# An antibody Fv against 6-carboxy-5,6,7,8-tetrahydropterin synthase

The target is 6-carboxy-5,6,7,8-tetrahydropterin synthase from Maricaulaceae: MMLISAQVNIEAAHFTPFGADDDARRQIHGHSYLVRAWVAAEPGVEDLDRLRDDLTTVAQPLDHALLNEVEGLAGPSMEAIADFVAQRLAPLWPGLRKVSVARPTLGYEVIRELV

The starting antibody, numbered sequentially along each chain, is: VH: EVQLVQSGAEVKKPGASVKVSCKASGYTFTDSHMHWVRQAPGQGLEWIGYIKPINGDTTYRRKFQGRVTMTADTSTSTVYMELSSLRSEDTAVYYCARKYGIPGRSTGLAYWGQGTLVTVSS VL: DVQVTQSPSSLSASVGDRVTITCRSSQSVYYFRLRQRLSWYLHKPGKAPQLLIYEASKRASGVPDRFSGSGSGTDFTLTISSLQPEDFATYYCQQGSIGTYTFGQGTKVEIK

A model of the two together, with the target as the first chain:
Amino acid sequence: MMLISAQVNIEAAHFTPFGADDDARRQIHGHSYLVRAWVAAEPGVEDLDRLRDDLTTVAQPLDHALLNEVEGLAGPSMEAIADFVAQRLAPLWPGLRKVSVARPTLGYEVIRELV
Amino acid sequence: EVQLVQSGAEVKKPGASVKVSCKASGYTFTDSHMHWVRQAPGQGLEWIGYIKPINGDTTYRRKFQGRVTMTADTSTSTVYMELSSLRSEDTAVYYCARKYGIPGRSTGLAYWGQGTLVTVSS
Amino acid sequence: DVQVTQSPSSLSASVGDRVTITCRSSQSVYYFRLRQRLSWYLHKPGKAPQLLIYEASKRASGVPDRFSGSGSGTDFTLTISSLQPEDFATYYCQQGSIGTYTFGQGTKVEIK
């Protein structure tokens, strides 16, 4: 059995949580994220293009977005982004094995594995 | 189709509270944020805040902090906005509103309730 | 709070006129490569506001192409290329760049 993968870059921002003492000092932080998905599949060129297109589509609500206000996103974390993508990609790709979200400039990566 | 249906008009005395409801249908209630906007007579539109129905988190405009409370009831797909310590300048039409469609990242409020007139009279 | 100022506050125009309304935000609505979080609305008495433009320049579904939005950063323009009888209304810009939302004071477009 082979794994195929695709990736997409997104640009997104978030702000620190509101609090009565915090709202005068809100800061917006922007990051580049690399989102990847791996699927168990028989190899084919059209499958790779479809995976990339589907990944791009499910990640689109996150791209150039204020993550705090993305509907369906639990929070502005890499873990929440991975979950958001996995939840939307899994119905399209029953063989989905994992999704990762990385911040390449820091070398940080979160991987969500599916059973 | 997305529909937002609000409760009926209210008449209140200064110092009282009002609670306006907004019943949602045609989409996944817990995934969408609900905004509240008002317009006083002869005035422009004024954003009040929003609630995230999935967890009850709210963001209020600073002007209303301490006087506004928004809640959501997922069993009835209904959001409530309560405004306390009413004054005559709180007389307005109050709208619930929701952002545009499947790219839910837009700031544009495309779906609006019919409005609820709240009159505060001395 | 981010302040949003529209100009003019009102104008008189005839059917067929080109109308231009400006909106200035006290802070940039373009942060960290975010989509510009600036919207335009049409509002008539007794009706709910109608979204015309989102992301500074994109028309909402069903909005005629005589409506266009332009600008970036702090300065934005709504243009109506040829005014129609149904376009006499009050227009609002709205920003949401920092997670709170602010409407402009409105621009009333009246028949001349």
């Amino acid at each position: 059995m082979m794994l195929i993968s695709a990736q997409v870059n997104i640009e997104a921002a978030h702000f620190t949580p509101f609090g009565a003492d915090d709202d005068a000092r809100r800061q917006i932080h922007g990051h580049s994220y690399l989102v990847r998905a791996w699927v168990a599949a028989e190899p084919g060129v059209e499958d790779l293009d479809r995976l990339r297109d589907d990944l791009t589509t499910v990640a689109q609500p996150l791209d150039h977005a204020l993550l705090n206000e993305v509907e369906g996103l639990a929070g502005p974390s890499m873990e929440a982004i991975a979950d958001f993508v996995a939840q939307r990609l899994a119905p399209l790709w029953p063989g989905l094995r994992k999704v990762s979200v990385a911040r390449p400039t820091l070398g940080y990566e979160v991987i969500r594995e599916l059973v | 189709e997305v529909q937002l249906v609000q409760s009926g008009a209210e008449v209140k005395k200064p110092g009282a509270s009002v609670k306006v409801s907004c019943k949602a249908s045609g989409y996944t209630f817990t995934d969408s944020h609900m905004h509240w906007v008002r317009q006083a007579p002869g005035q422009g539109l004024e954003w009040i805040g929003y609630i995230k129905p999935i967890n009850g988190d709210t963001t209020y405009r600073r002007k209303f902090q301490g006087r506004v409370t928004m809640t959501a009831d997922t069993s009835t797909s209904t959001v409530y906005m309560e405004l306390s310590s009413l004054r005559s300048e709180d007389t307005a039409v109050y709208y619930c509103a929701r952002k545009y469609g499947i790219p839910g990242r837009s700031t544009g409020l495309a779906y609006w309730g019919q409005g609820t007139l709240v009159t505060v009279s001395s | 709070d981010v302040q949003v100022t529209q100009s003019p506050s009102s104008l008189s125009a005839s059917v067929g006129d080109r109308v231009t309304i400006t909106c200035r935000s006290s802070q940039s609505v373009y942060y960290f490569r975010l989509r510009q979080r600036l919207s335009w609305y049409l509002h008539k008495p007794g009706k709910a506001p109608q979204l015309l433009i989102y992301e500074a320049s994109k028309r909402a579904s069903g909005v005629p192409d005589r409506f266009s939005g332009s600008g970036s950063g702090t300065d934005f323009t709504l243009t109506i290329s040829s005014l129609q009888p149904e376009d006499f209304a009050t227009y609002y810009c709205q920003q949401g760049s920092i997670g709170t939302y602010t409407f402009g004071q409105g621009t009333k477009v009246e028949i001349k």

All structures and effects on binding described here are computed rather than measured.

## The heavy-chain loops

The first variant combines heavy-chain Lys52Asp in CDR-H2 with heavy-chain Lys99Asn in CDR-H3. The starting antibody cannot be placed reliably on the target, so neither lysine has known partners. Predicted affinity decreases, and the starting sequence remains the working design. Placement is still uncertain, and although the pair removes considerable positive charge, neither substitution can be blamed individually.

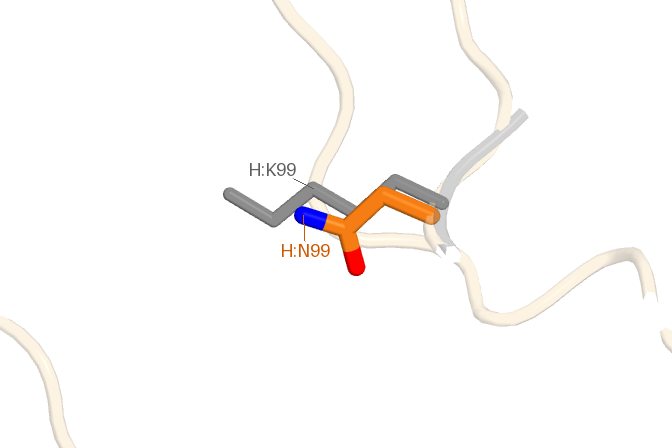
Heavy-chain Lys99Asn, with the old binder laid onto the new pose, the old side chain gray and the new one orange; target residues, blue in close-ups, are too distant to draw here. These views use one predicted model apiece and draw its polar contacts as dashes; the discussion ignores those that don't recur across predictions.

Heavy-chain Arg98Gly changes a residue at the base of CDR-H3 whose contacts are likewise unknown. The calculation disfavors it. No dependable pose emerges, but replacing a long side chain with flexible glycine may deprive the loop of support.

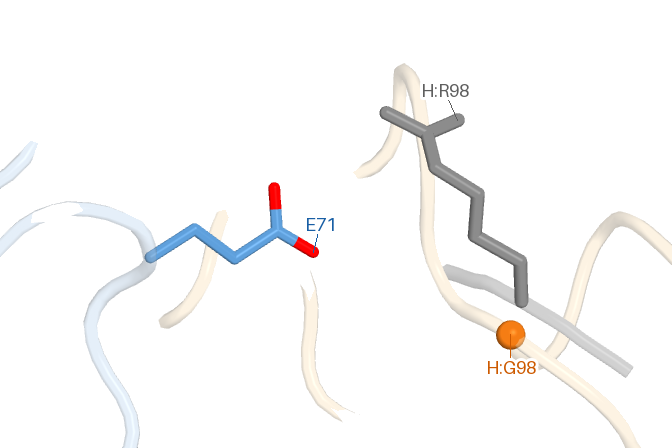
Heavy-chain Arg98Gly with target Glu71.

Heavy-chain Ser32Arg replaces a small CDR-H1 residue, again without assignable partners, with a long cationic one. Predicted binding is essentially unchanged, and serine stays. The complex remains too poorly defined to say why.

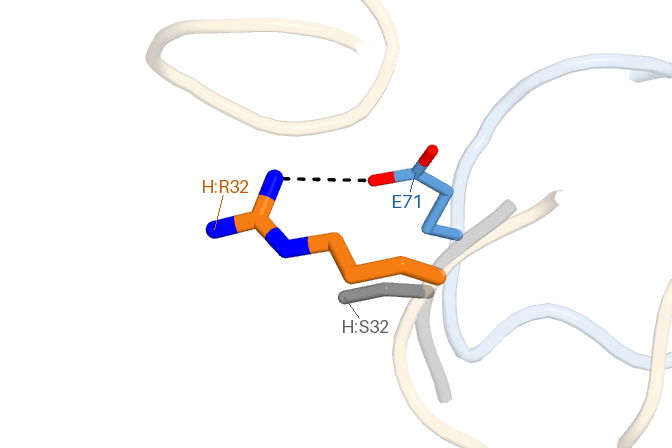
Heavy-chain Ser32Arg with target Glu71.

## The light-chain loops and CDR-H2

Light-chain Leu34His makes a CDR-L1 position more polar; what the leucine touches is unknown at this stage. Predicted affinity is lower. With no trustworthy pose for the variant either, contacts cannot explain the loss.

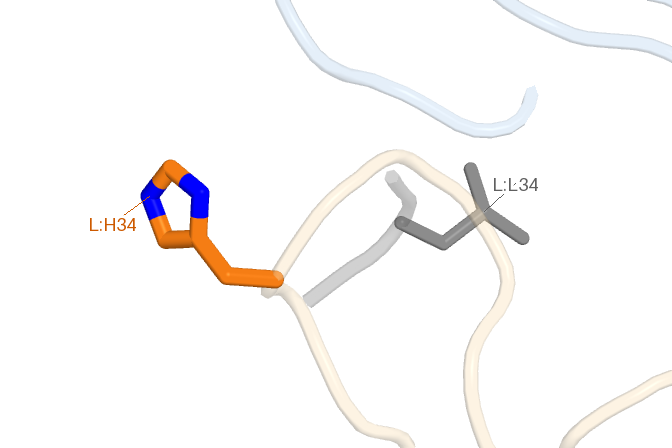
Light-chain Leu34His, with the old binder laid onto the new pose and no target residue near enough to draw.

In CDR-L3, light-chain Ile98Met exchanges a branched hydrophobic residue, its contacts undefined, for an unbranched one. Predicted affinity increases, and this becomes the working design. The antibody now has a credible pose, with the methionine resting against target Ile28. Its extra reach and flexibility may let it fit a surface that isoleucine cannot.

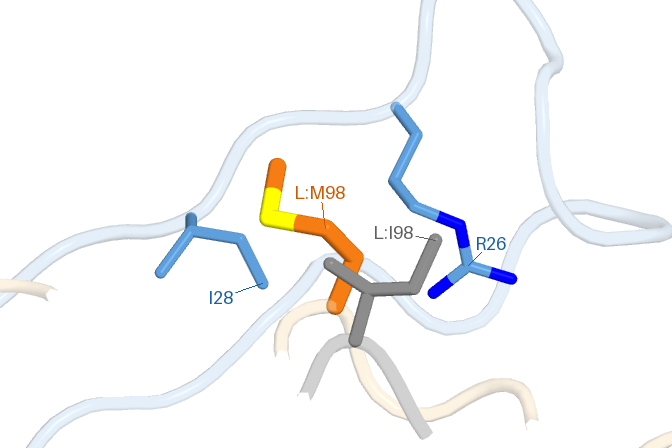
Light-chain Ile98Met with target Arg26 and Ile28.

Light-chain Phe32Thr removes a CDR-L1 ring that lies against target Glu11, Ala12, Gly30 and His31. Predicted binding is greatly reduced, and the pose becomes uncertain. Small residues such as alanine and glycine leave room for a ring to approach the backbone, and threonine is probably too short to cover such a surface.

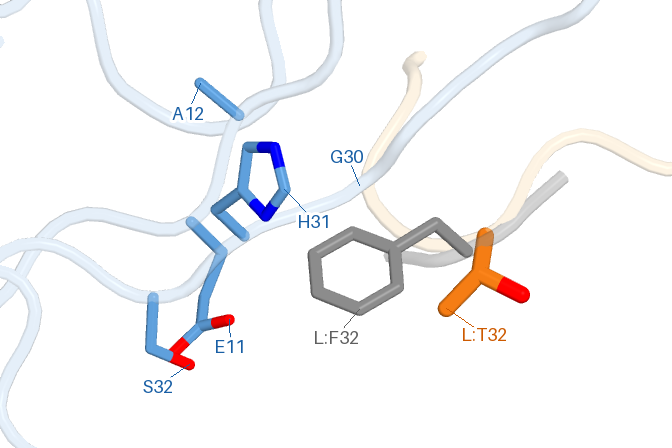
Light-chain Phe32Thr with target Glu11, Ala12, Gly30, His31 and Ser32.

Heavy-chain Asn55Phe alters a CDR-H2 residue that only grazes target Ala74. The substitution is predicted to be harmless but brings no clear gain, so it is not kept. Phenylalanine does sit more fully against Ala74, suggesting that extra nonpolar contact here is worth little.

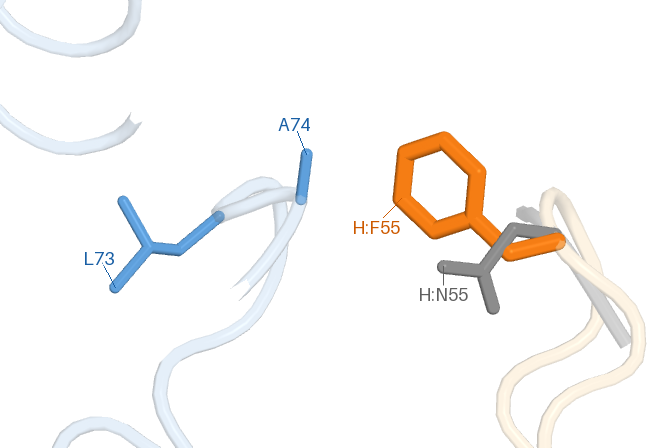
Heavy-chain Asn55Phe with target Leu73 and Ala74.

Light-chain Arg33Gln changes a CDR-L1 arginine that lies against target Glu11, forms a salt bridge with it, and hydrogen-bonds through its own backbone to target His64. Predicted affinity decreases. The variant cannot be placed reliably, but loss of the charge pair is a plausible cause, since glutamine is polar yet neutral.

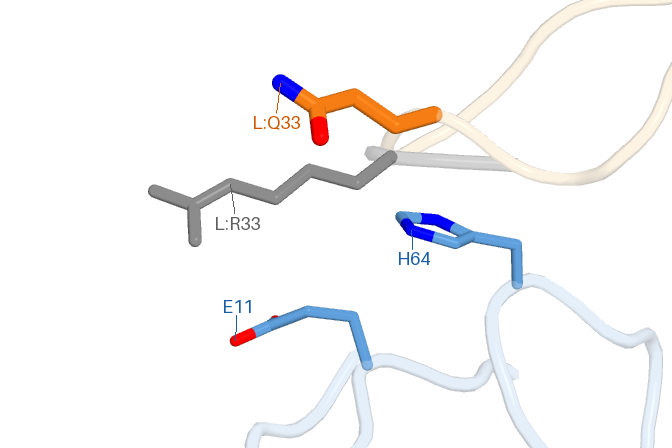
Light-chain Arg33Gln with target Glu11 and His64.

Light-chain Gly99Arg adds a side chain where CDR-L3 brushes target Phe15, Leu66 and Glu69. The calculation disfavors it, and no clear pose remains. Although a glutamate is nearby, arginine may be too bulky for this partly hydrophobic spot, or the loop may need glycine's backbone freedom.

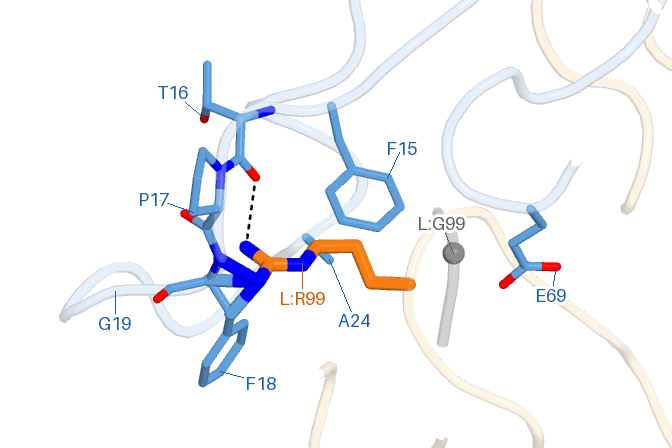
Light-chain Gly99Arg with target residues including Phe15, Ala24 and Glu69.

Light-chain Leu34Phe revisits the CDR-L1 leucine, now seen nestled against target Ala12, Ala13, His64 and Ala65. Predicted affinity is much lower, and the new contacts cannot be assigned. Both histidine and phenylalanine fare poorly here, albeit in different backgrounds, which suggests that the position suits leucine's shape better than a rigid ring.

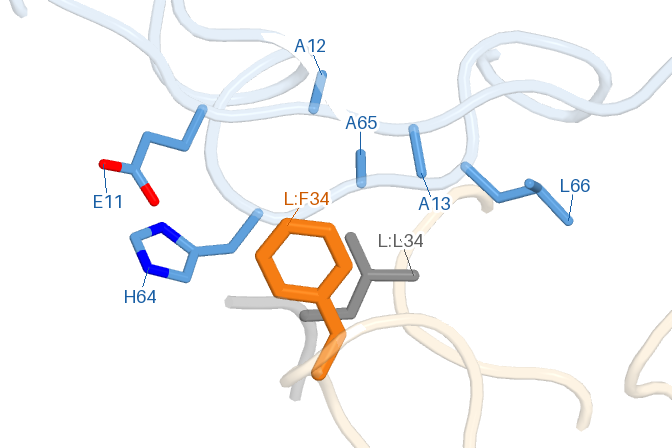
Light-chain Leu34Phe with target residues including Ala12, Ala13, His64 and Ala65.

## The CDR3 loops and CDR-L1

Heavy-chain Pro103His and light-chain Gly99Ile are tried together. The proline makes glancing contact with target Glu69 and Glu71, and the glycine with target Phe15, Leu66 and Glu69. The pair is predicted to be very harmful, and leaves the placement unresolved. The result fits a need for glycine at light-chain position 99, but losing proline's restraint on CDR-H3 could also be responsible.

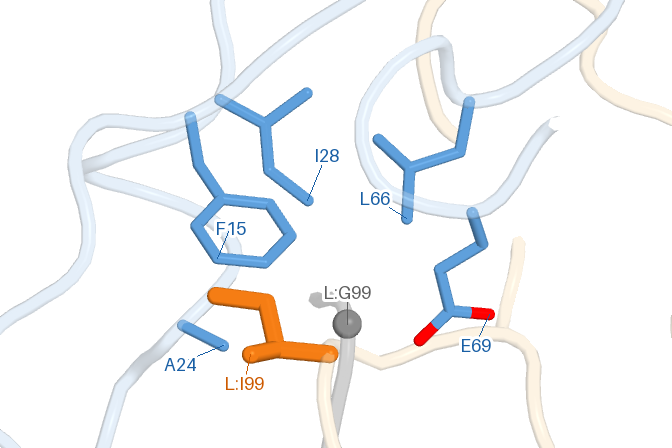
Light-chain Gly99Ile with target Phe15, Ala24, Ile28, Leu66 and Glu69.

Light-chain Tyr31Met replaces a CDR-L1 tyrosine that contacts target Ala13 and Ile28 and hydrogen-bonds to the Ile28 backbone. Predicted binding is about unchanged, and the working design keeps tyrosine. Methionine finds no lasting partner, while neighboring light-chain Phe32 loses its packing against target Glu11, Ala12 and His31. The contacts do not explain this tolerance, which warns against treating every modelled interaction as essential.

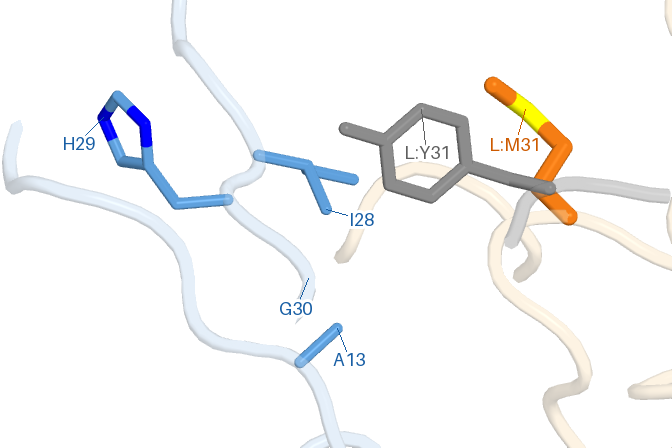
Light-chain Tyr31Met with target Ala13, Ile28, His29 and Gly30.

## CDR-H1 and the light-chain loops

Heavy-chain His33Asn puts a small amide in place of a CDR-H1 ring that leans on target Glu69. Predicted binding is improved, and the substitution joins light-chain Met98 in the working design. The pose shifts: asparagine hydrogen-bonds to the backbone of Glu69, lies against target Glu71, and bonds to that residue through its own backbone.

The effects spread to CDR-H2. Heavy-chain Lys52 and Asn55 gain hydrogen bonds to the backbones of target Leu73 and Ala74, respectively, and heavy-chain Ile54 meets target Gly72. Meanwhile, heavy-chain Gly104 loses a backbone hydrogen bond with target Leu66, and light-chain Tyr101 loses its packing against Glu69. The smaller side chain probably lets the heavy chain settle against this target loop and its available backbone groups.

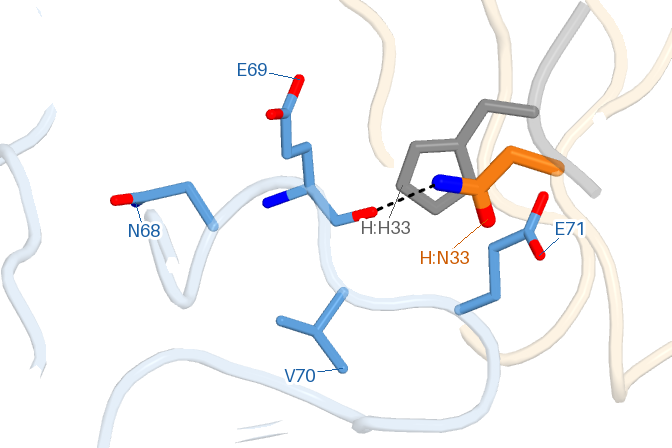
Heavy-chain His33Asn with target Asn68, Glu69, Val70 and Glu71.

The next variant pairs heavy-chain Asn33Tyr with the reversion light-chain Met98Ile. The asparagine bonds to target Glu69 and Glu71, while the methionine, in the shifted pose, rests on target Ala24 and Arg25. Predicted affinity decreases sharply, and the complex is no longer well defined. Tyrosine may crowd the target loop and isoleucine may lack reach, but their shares of the loss cannot be separated.

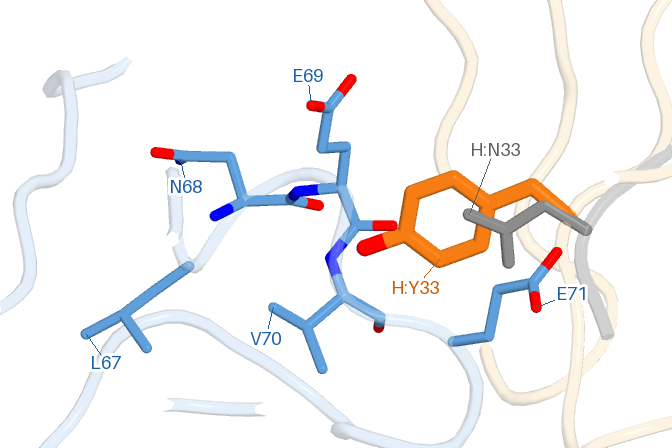
Heavy-chain Asn33Tyr, with the variant laid onto the earlier design's pose, beside target Leu67, Asn68, Glu69, Val70 and Glu71.

Light-chain Arg35His shortens a CDR-L1 side chain that touches target His64. The calculation favors it, and it is carried forward. Histidine itself makes no persistent target contact. Instead, light-chain Val29 gains packing against target Ile28, and light-chain Phe32 against target Ala13 and His64, while light-chain Leu34 loses its packing against target Ala13 and Ala65. The benefit is probably indirect, arising from a rearranged loop.

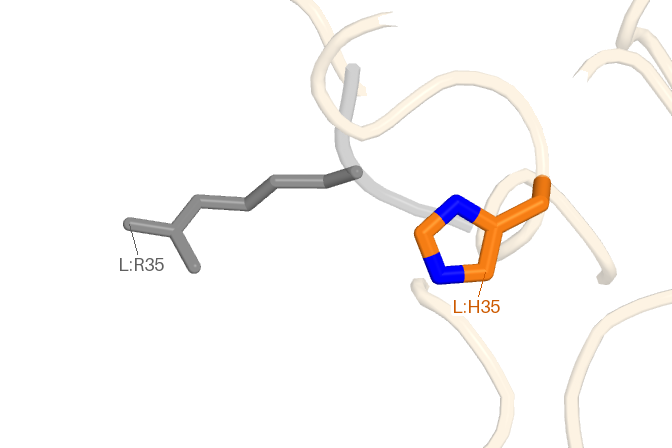
Light-chain Arg35His, with the old binder laid onto the new pose and no target residue within drawing range.

Heavy-chain Asp31Glu and Ser32His change adjacent CDR-H1 residues. The aspartate skims target Glu71 and Gly72, and the serine hydrogen-bonds to Glu71. Predicted affinity is higher, and both substitutions enter the working design. The new glutamate remains peripheral, whereas histidine keeps the hydrogen bond and adds packing against Glu71. That makes histidine the likelier contributor, though neither substitution is tested alone. Elsewhere, heavy-chain Arg105 and light-chain Val29 lose packing against target Ala65 and Ile28, respectively, and the backbone of light-chain Met98 loses a hydrogen bond to target Arg26.

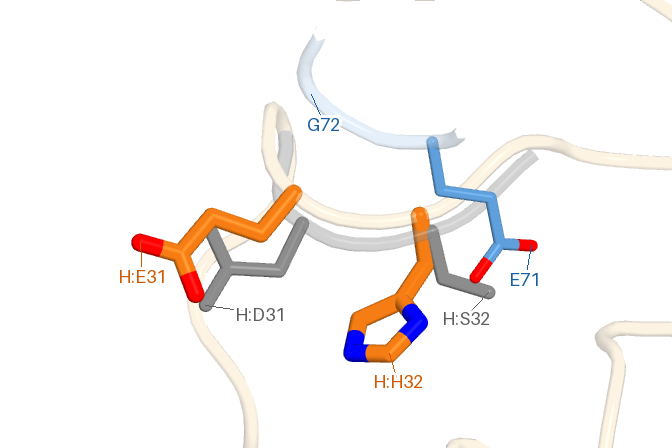
Heavy-chain Asp31Glu and Ser32His with target Glu71 and Gly72.

## The whole interface

The best design overall is: VH: EVQLVQSGAEVKKPGASVKVSCKASGYTFTEHNMHWVRQAPGQGLEWIGYIKPINGDTTYRRKFQGRVTMTADTSTSTVYMELSSLRSEDTAVYYCARKYGIPGRSTGLAYWGQGTLVTVSS VL: DVQVTQSPSSLSASVGDRVTITCRSSQSVYYFRLHQRLSWYLHKPGKAPQLLIYEASKRASGVPDRFSGSGSGTDFTLTISSLQPEDFATYYCQQGSMGTYTFGQGTKVEIK

It carries heavy-chain Asp31Glu, Ser32His and His33Asn with light-chain Arg35His and Ile98Met. Its predicted binding is greatly improved over the start, although the modelled interface is only moderately certain.

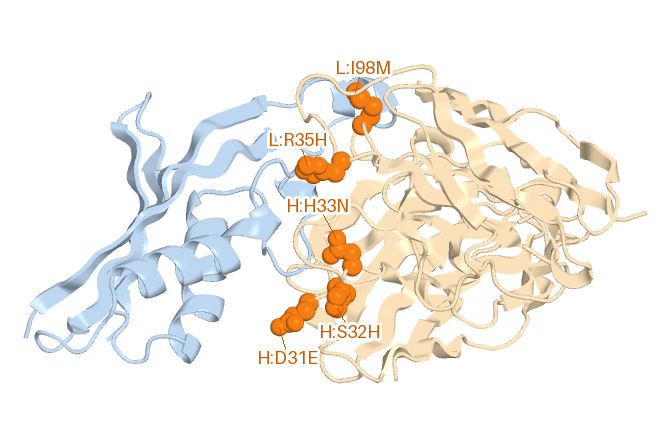
The whole final complex, with the target pale blue, the binder pale orange and the side chains that differ from the start as orange spheres.

The predictions favor a binder that engages the target from Asn68 to Ala74 with closely fitted hydrogen bonds. Heavy-chain position 33 suits a small amide that reaches the Glu69 backbone, and histidine at heavy-chain position 32 offers Glu71 both a hydrogen bond and a ring surface. Heavy-chain Lys52 bonds to the backbones of target Asn68, Val70 and Leu73, a role suited to a long, positive donor. Heavy-chain Ile54 covers target Gly72 and Ala74, and heavy-chain Asn55 also meets Ala74. Target Glu69 receives a salt bridge from light-chain Arg37, a hydrogen bond from light-chain Tyr101 and packing from heavy-chain Tyr50, though these positions are untested.

On the neighboring nonpolar surface, the predictions favor a ring at light-chain position 32, covering target Ala13, Ala65 and Leu66. Light-chain Tyr31 also touches Ala13 but appears replaceable in the earlier pose. Light-chain Met98 and His35 are preferred to their starting residues despite being absent from the main final contacts.

The calculations, made before the pose shift, argue against shrinking light-chain Phe32, neutralizing light-chain Arg33, placing a ring at light-chain position 34 or enlarging light-chain Gly99. They also disfavor glycine at heavy-chain position 98. Beside the target's Glu69 and Glu71, they suggest avoiding a ring at heavy-chain position 33 and keeping that side chain compact and polar.